Scientist: The target is a MarR family transcriptional regulator from Bacillota: MFTIEEFLRISNQMRDYYTKKIKDSFQEFNFSPNEISILIILKNNSTITTSTELKVVLGVSKTLISRSVDSLEKKGLIRICIDGKDTRIHHLRLTDRCQPVLKIIDEEIGKINRTLFYDVSVEEMKSLKQTMNKLQKRVEEGK

The starting binder is a nanobody: QVQLVESGGGLVQPGRSLRLSCAASGYTLSNRLVAWYRQAPGKQRELVASILPSGKKVYADSVKGRFTISRDNGKNTVYLQMNSLKPEDTAVYYCNVVFLQYWGQGTQVTVSS

A model of the two together, with the target as the first chain:
Amino acid sequence: MFTIEEFLRISNQMRDYYTKKIKDSFQEFNFSPNEISILIILKNNSTITTSTELKVVLGVSKTLISRSVDSLEKKGLIRICIDGKDTRIHHLRLTDRCQPVLKIIDEEIGKINRTLFYDVSVEEMKSLKQTMNKLQKRVEEGK
Amino acid sequence: QVQLVESGGGLVQPGRSLRLSCAASGYTLSNRLVAWYRQAPGKQRELVASILPSGKKVYADSVKGRFTISRDNGKNTVYLQMNSLKPEDTAVYYCNVVFLQYWGQGTQVTVSS
């Protein structure tokens, strides 16, 4: 019933759906999908602060990360801070000016989740989460 | 020569209302993401409300239902209507244009009996 190919296809369709909805909320500011993803990751993951870490998490090229970081800095949404111990390490930090943008993103994600999971029961969500955890664990073991 | 000027602050009793104004000169606010922040003594500056060019509005949970942000494009001004004021709302209120990295000087709001 669920093949790996079907799972990947559905996951891509869901990502395209999320990306488009969030971009439409900010259409006048021309956010890229990578810019939005970086903001969400930095907000939700206090231990992920460098471009190298973002590259790993997002699975995109170093060049795409660099362009997105530059664009976010020019928008005033992130700051680049040099590590206190190793000047080769640049940490990305969200700015105070990012708060309204993050609030809008959170509200859009909430709407998207309500729309996508409208008729999905609590038990179905629990089962889905358990299934995804099993698959993730097996992927990690095969590395 | 770009300036943001906050006004409308003052001393008021609990339960009363104030309307803050953020007027811009040197550029147009109609196509900007404009936000109100506040900073109480000894605390970090926090978001109060924001408005997009589309008219979409977002509020901090602590002010939702009591405060309303609005824009008057004809006057190039963004307003913050603050109803049912509480002592906890005492702070300096700042207007900010998010993508242009400007901070105004702020306007003091004091709510006390």

Where do they meet?

Colleague: Numbering each chain sequentially, without an antibody scheme, the binder covers a helical stretch of the target carrying Arg97, Pro100, Lys103 and Ile104, plus a loop carrying Phe29 and Phe31. Nothing here is measured in a lab: structures and outcomes alike are computed predictions.

Scientist: The first candidate carries N31A and Q101D. Are these mutations deleterious to binding?

Colleague: Binder Asn31 grazes target Phe29, and binder Gln101 rests against target Arg97. The pair is predicted to be advantageous, and this candidate becomes the incumbent, the design that further mutations build on. Both new residues keep those contacts. Aspartate may suit the positive arginine, though neither mutation is tested alone.

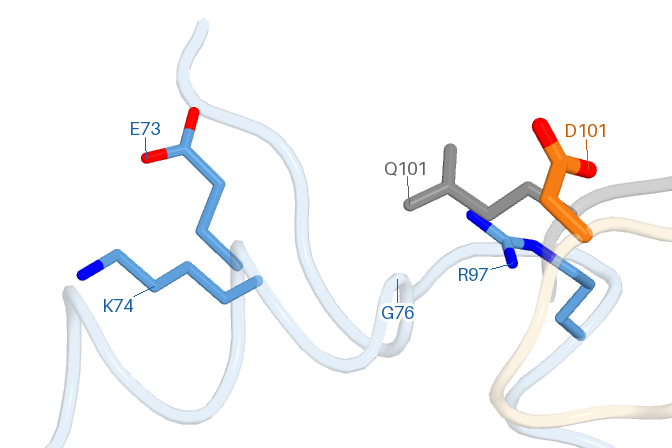
Q101D near target Arg97 and Lys74, with the old side chain gray, the new one orange and target residues blue. Throughout, dashed lines are the polar contacts of just the one model drawn; only those that persist from model to model count as bonds in the text.

Scientist: Sort V98W into one of three bins: stronger binder, weaker binder, or no change.

Colleague: Binder Val98, in CDR3, touches target Arg97 and Pro100, and its backbone hydrogen-bonds to that arginine. A much weaker binder is predicted, with no reliable placement on the target. Tryptophan is probably too bulky for this spot.

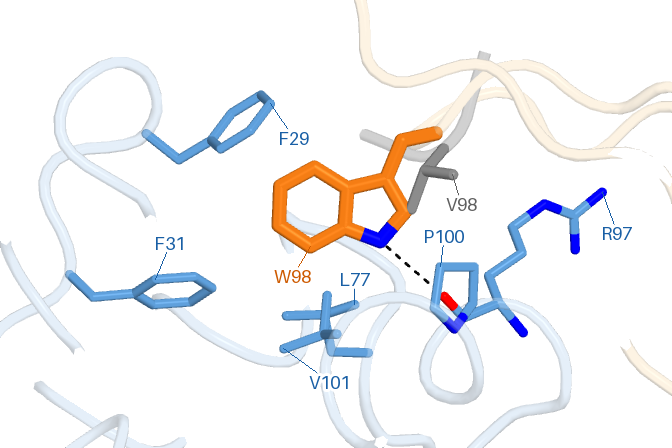
V98W among target Phe29, Arg97 and Pro100.

Scientist: Describe the change in predicted affinity resulting from V58S.

Colleague: Binder Val58, in CDR2, lies against target Lys103 and Ile104. Predicted affinity holds steady, so the incumbent stays. Serine trades that packing for a hydrogen bond to target Glu107, apparently an even exchange.

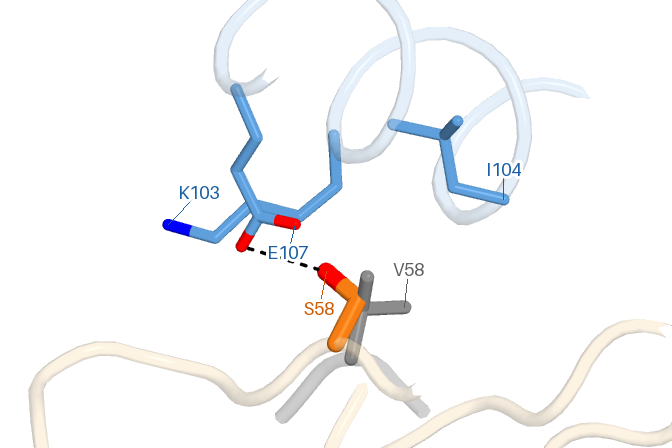
V58S beside target Lys103, Ile104 and Glu107.

Scientist: Does A31H render the binder less effective?

Colleague: Binder Ala31, in CDR1, only brushes target Phe29. The candidate is predicted to be about equally effective, and alanine stays. Histidine makes the same glancing contact, which suggests that this position contributes little directly.

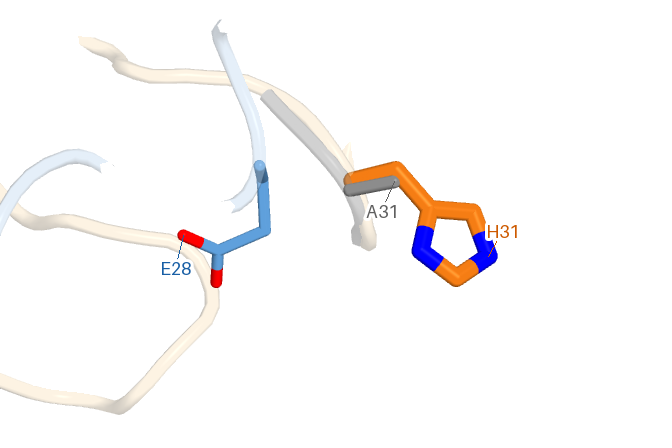
A31H near target Glu28.

Scientist: Tell me plainly whether V58G with Y59K helps or harms binding.

Colleague: Binder Val58 contacts target Lys103 and Ile104, while binder Tyr59 hardly reaches that lysine. The pair helps, by prediction, and both join the incumbent. Neither new residue makes much contact, but others shift. Binder Ser50 gains a hydrogen bond to the backbone of target Pro100. Binder Lys56 settles against target Ser25 and Glu108, losing its salt bridge to target Glu107 but escaping the like charge of target Lys111. Binder Tyr37 loses its hydrogen bond to the backbone of target Asp96. Glycine may let CDR2 reseat, but the credit belongs to the pair.

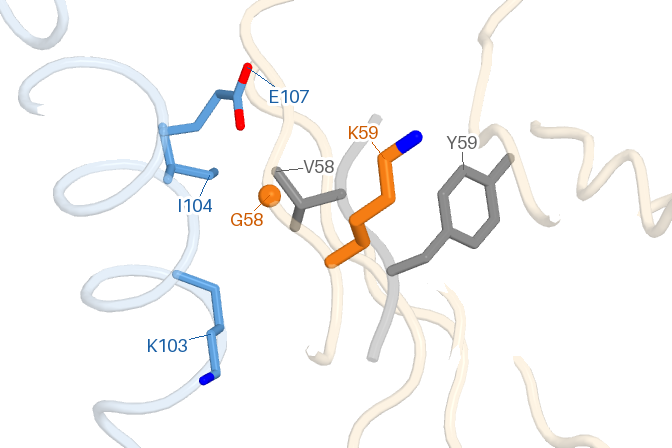
V58G and Y59K by target Lys103, Ile104 and Glu107.

Scientist: How would binding shift if the binder took on L52D and F99Y?

Colleague: Binder Leu52 meets target Phe29 and Ile104, and binder Phe99 nestles against target Phe29, Leu77 and Val101. Binding is expected to weaken sharply, and no dependable complex emerges. Both mutations bring polar groups to greasy surfaces, where shedding water is costly, so either could be responsible.

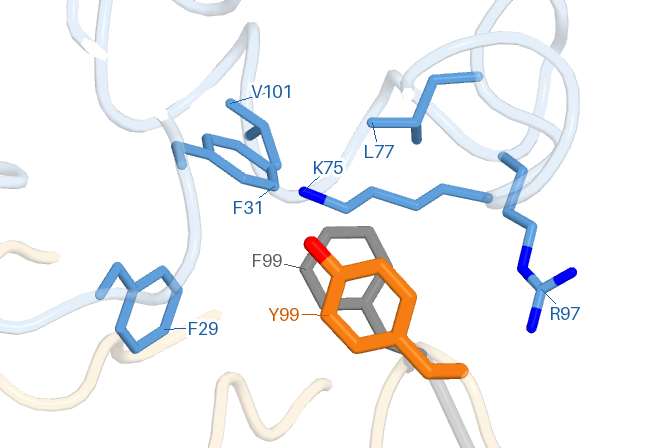
F99Y, laid onto the earlier design's pose, among target Phe29, Leu77 and Val101.

Scientist: Is L52I with K57R deleterious?

Colleague: Binder Leu52 lies on target Phe29 and Ile104, while binder Lys57 skims target Lys103, Ile104 and Glu107. No, the pair is predicted to be neutral and is not kept. Isoleucine retains both contacts and adds target Ser25, which also gains a hydrogen bond from binder Lys56. Arginine remains peripheral. Conserving each side chain's character probably preserves the fit.

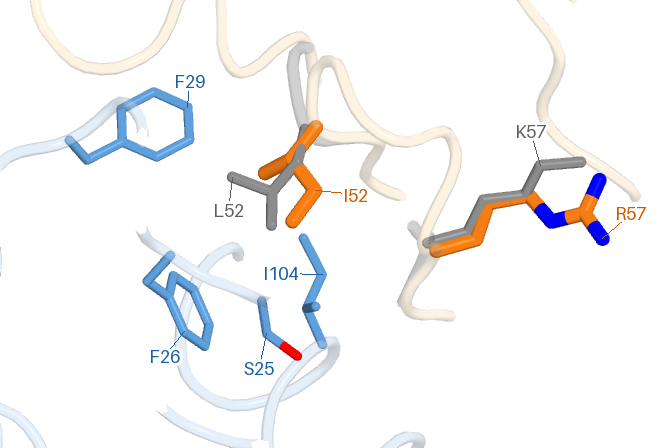
L52I and K57R with target Ser25, Phe29 and Ile104.

Scientist: Which bin takes S50N with L100T: stronger, weaker or unchanged?

Colleague: Binder Ser50 sits against target Pro100 and hydrogen-bonds to its backbone, while binder Leu100 has no consistent partner. The prediction is a much weaker binder. Asparagine keeps the bond and reaches target Ile104, threonine grazes target Arg97, and binder Ala35 loses contact with target Pro100. Crowding around the proline is possible, but CDR2 also gains contacts, so the size of the drop is unexplained.

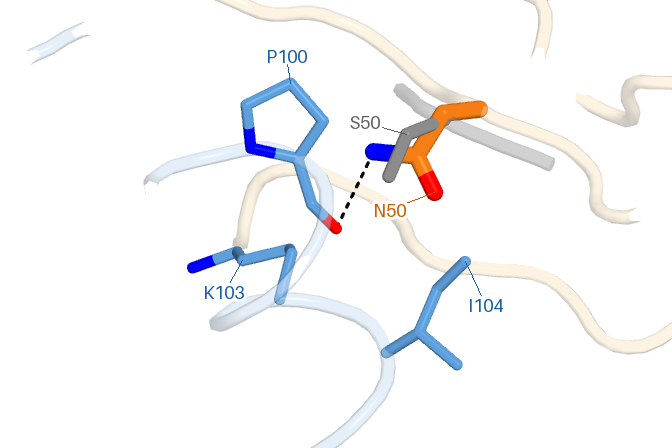
S50N beside target Pro100, Lys103 and Ile104.

Scientist: What happens to predicted affinity with K57E and G58N?

Colleague: Binder Lys57 and Gly58 both lightly touch target Lys103 and Ile104, and the former also skims target Glu107. Predicted affinity falls steeply, leaving no trustworthy binding arrangement. The new glutamate might repel target Glu107, or asparagine might disturb the loop's seating.

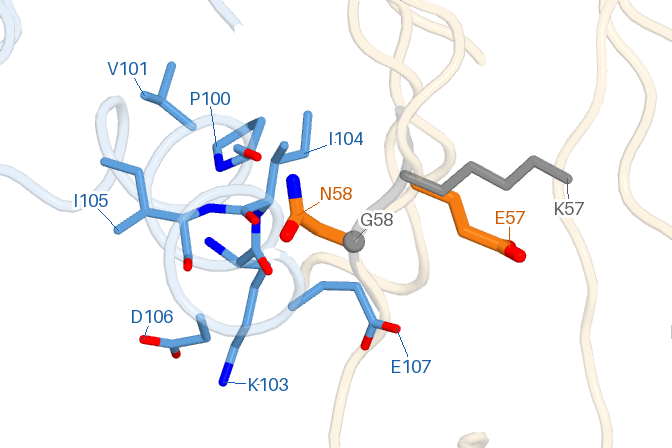
G58N and K57E, laid onto the earlier design's pose, near target Lys103, Ile104 and Glu107.

Scientist: Do L33F and G58L make the binder less effective?

Colleague: Binder Leu33, in CDR1, leans on target Phe29, and binder Gly58 brushes target Lys103 and Ile104. Yes, it is predicted to be less effective. Phenylalanine adds target Pro100, Val101 and Ile104 as partners, and leucine presses on target Lys103, Ile104 and Glu107. Two framework hydrogen bonds return, but binder Ser50 loses its hold on target Pro100, and binder Lys56 again nears target Lys111. The added bulk may push the binder out of a better position.

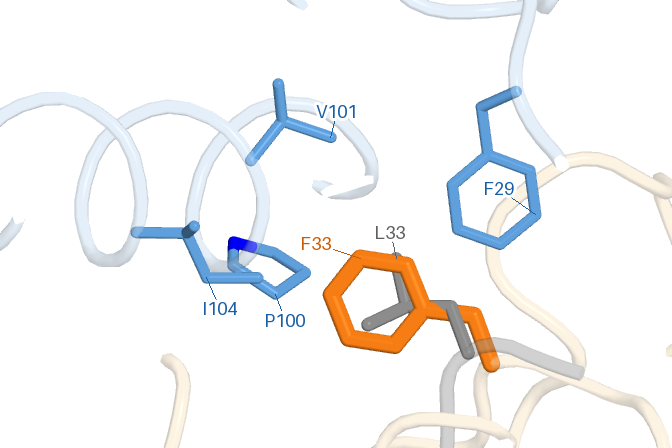
L33F among target Phe29, Pro100, Val101 and Ile104.

Scientist: Plainly, does S50W with F99L help or harm?

Colleague: Binder Ser50 hydrogen-bonds to target Pro100, and binder Phe99 contacts target Phe29, Leu77 and Val101. The pair greatly harms predicted binding, and the binder cannot be placed with confidence. Tryptophan may overfill the serine's space, while leucine gives up an aromatic surface; their effects cannot be separated.

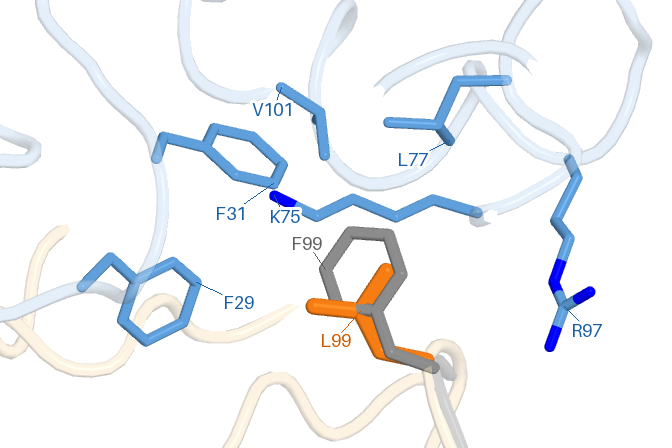
F99L, laid onto the earlier design's pose, near target Phe29, Phe31 and Leu77.

Scientist: How would binding respond to G58D?

Colleague: Binder Gly58 makes only faint contact with target Lys103 and Ile104. Modelled binding weakens greatly, with no convincing bound position. Since serine and valine are tolerated earlier, merely having a side chain seems an insufficient reason. Negative charge near target Ile104 and Glu107 may be the trouble, despite the neighboring lysine.

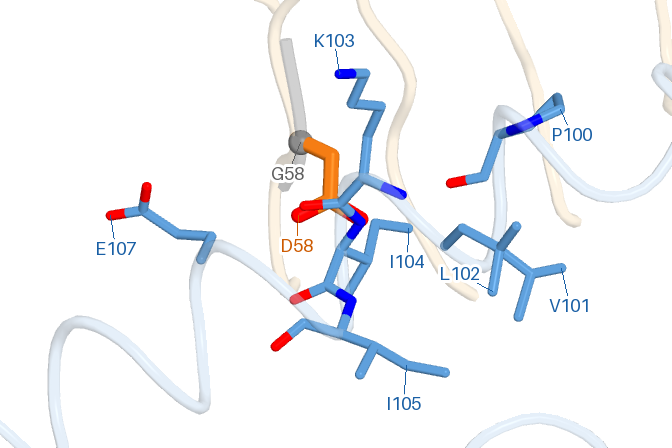
G58D, laid onto the earlier design's pose, beside target Lys103, Ile104 and Glu107.

Scientist: Is L33V deleterious to binding?

Colleague: Binder Leu33 rests on target Phe29. Yes, it is predicted to be severely deleterious. Valine still touches that ring, so the contacts alone do not explain it. Perhaps a shorter side chain, branched close to the backbone, fits less snugly.

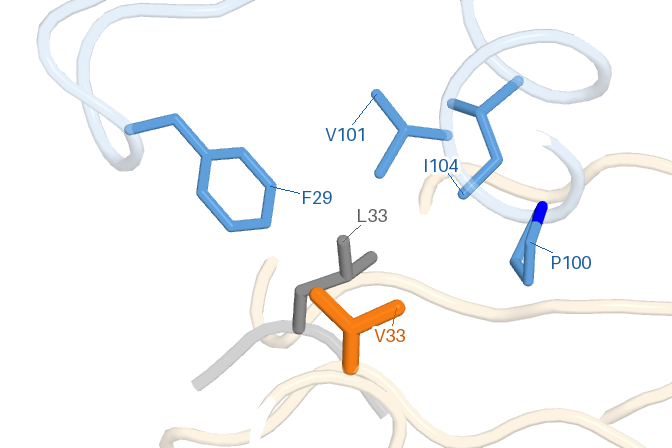
L33V near target Phe29 and Pro100.

Scientist: Sort R32K with S50D: stronger binder, weaker binder, or no change?

Colleague: Binder Arg32 has no lasting contact with the target, while binder Ser50 bonds to the backbone of target Pro100. A far weaker binder is predicted, and its placement is uncertain. Aspartate normally cannot donate a hydrogen bond to a backbone carbonyl as serine can. That is a plausible cause, though R32K may contribute.

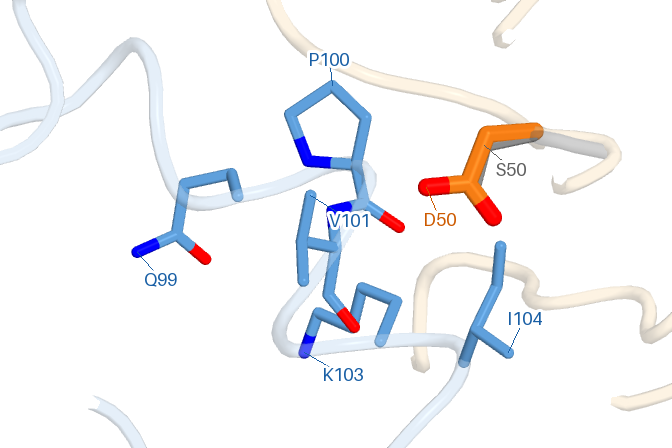
S50D, laid onto the earlier design's pose, by target Pro100 and Ile104.

Scientist: Describe predicted affinity after S54N and K59Y.

Colleague: Binder Ser54 has no regular partner, and binder Lys59 just reaches target Lys103. Predicted affinity stays about level, so the incumbent stands. Asparagine hydrogen-bonds to the backbone of target Ser25, and tyrosine remains marginal. Binder Lys64 gains a salt bridge to target Glu107, while binder Lys56 approaches the like charge of target Lys111. These effects may cancel, and the result hints that binder Lys59 is dispensable.

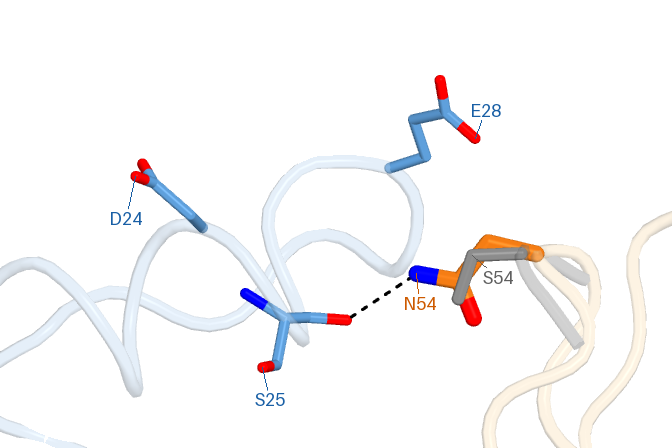
S54N beside target Asp24, Ser25 and Glu28.

Scientist: Does G58F with V98Y leave the binder less effective?

Colleague: Binder Gly58 skims target Lys103 and Ile104. Binder Val98 touches target Pro100 and bonds through its backbone to target Arg97. Yes, the prediction is far less effective, without a credible complex. Either ring could crowd the helix, consistent with the earlier V98W result.

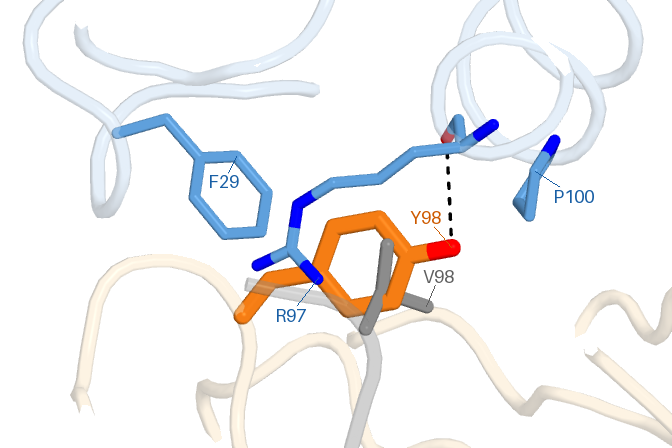
V98Y with target Phe29, Arg97 and Pro100.

Scientist: Tell me whether R32Q helps or harms.

Colleague: Binder Arg32, in CDR1, makes no persistent target contact. The mutation helps predicted binding and enters the incumbent. Glutamine only grazes target Phe29, but binder Leu52 now contacts target Ser25, binder Lys56 hydrogen-bonds to that serine, and binder Pro53 meets target Glu28. The benefit seems indirect, perhaps through letting CDR2 settle closer.

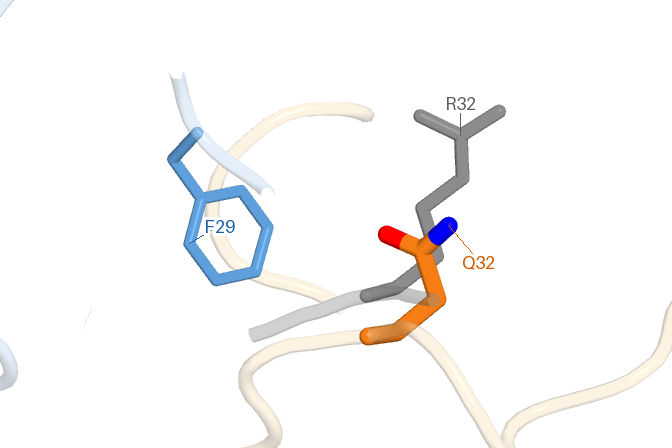
R32Q near target Phe29.

Scientist: Which design is best overall?

Colleague: The one carrying N31A, R32Q, V58G, Y59K and Q101D: QVQLVESGGGLVQPGRSLRLSCAASGYTLSAQLVAWYRQAPGKQRELVASILPSGKKGKADSVKGRFTISRDNGKNTVYLQMNSLKPEDTAVYYCNVVFLDYWGQGTQVTVSS

It is predicted to bind far better than the starting design, though confidence in its interface is only moderate.

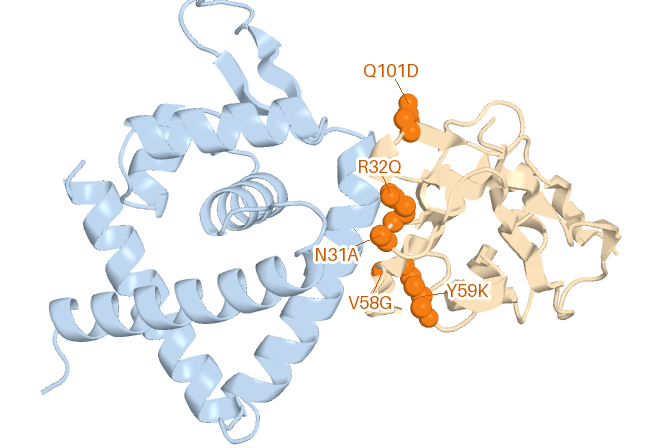
The final complex, with the target pale blue, the binder pale orange and side chains that differ from the start as orange spheres.

Scientist: So what does this target want from a binder?

Colleague: The predictions favor hydrophobic side chains around target Phe29: binder Leu33, leucine or isoleucine at binder position 52, and binder Phe99, which also reaches target Phe31, Leu77 and Val101. Around target Pro100, they favor the binder's compact Ala35, Val98 and hydrogen-bonding Ser50, flanked by its framework Tyr37 and Leu47. At the polar edge, binder Lys56 hydrogen-bonds to target Ser25 and pairs with target Glu108.

On the binder, they also favor glutamine over arginine at 32. Glycine at 58 and aspartate at 101 look suitable, though each arrives with a second mutation. They disfavor tryptophan at 98, aspartate at 58 and valine at 33, each tested alone. Paired mutations warn, less certainly, against enlarging or charging binder Ser50 and against putting polar groups into the hydrophobic patch. Extra contacts alone do not ensure better predicted binding; how the whole binder seats appears to matter more.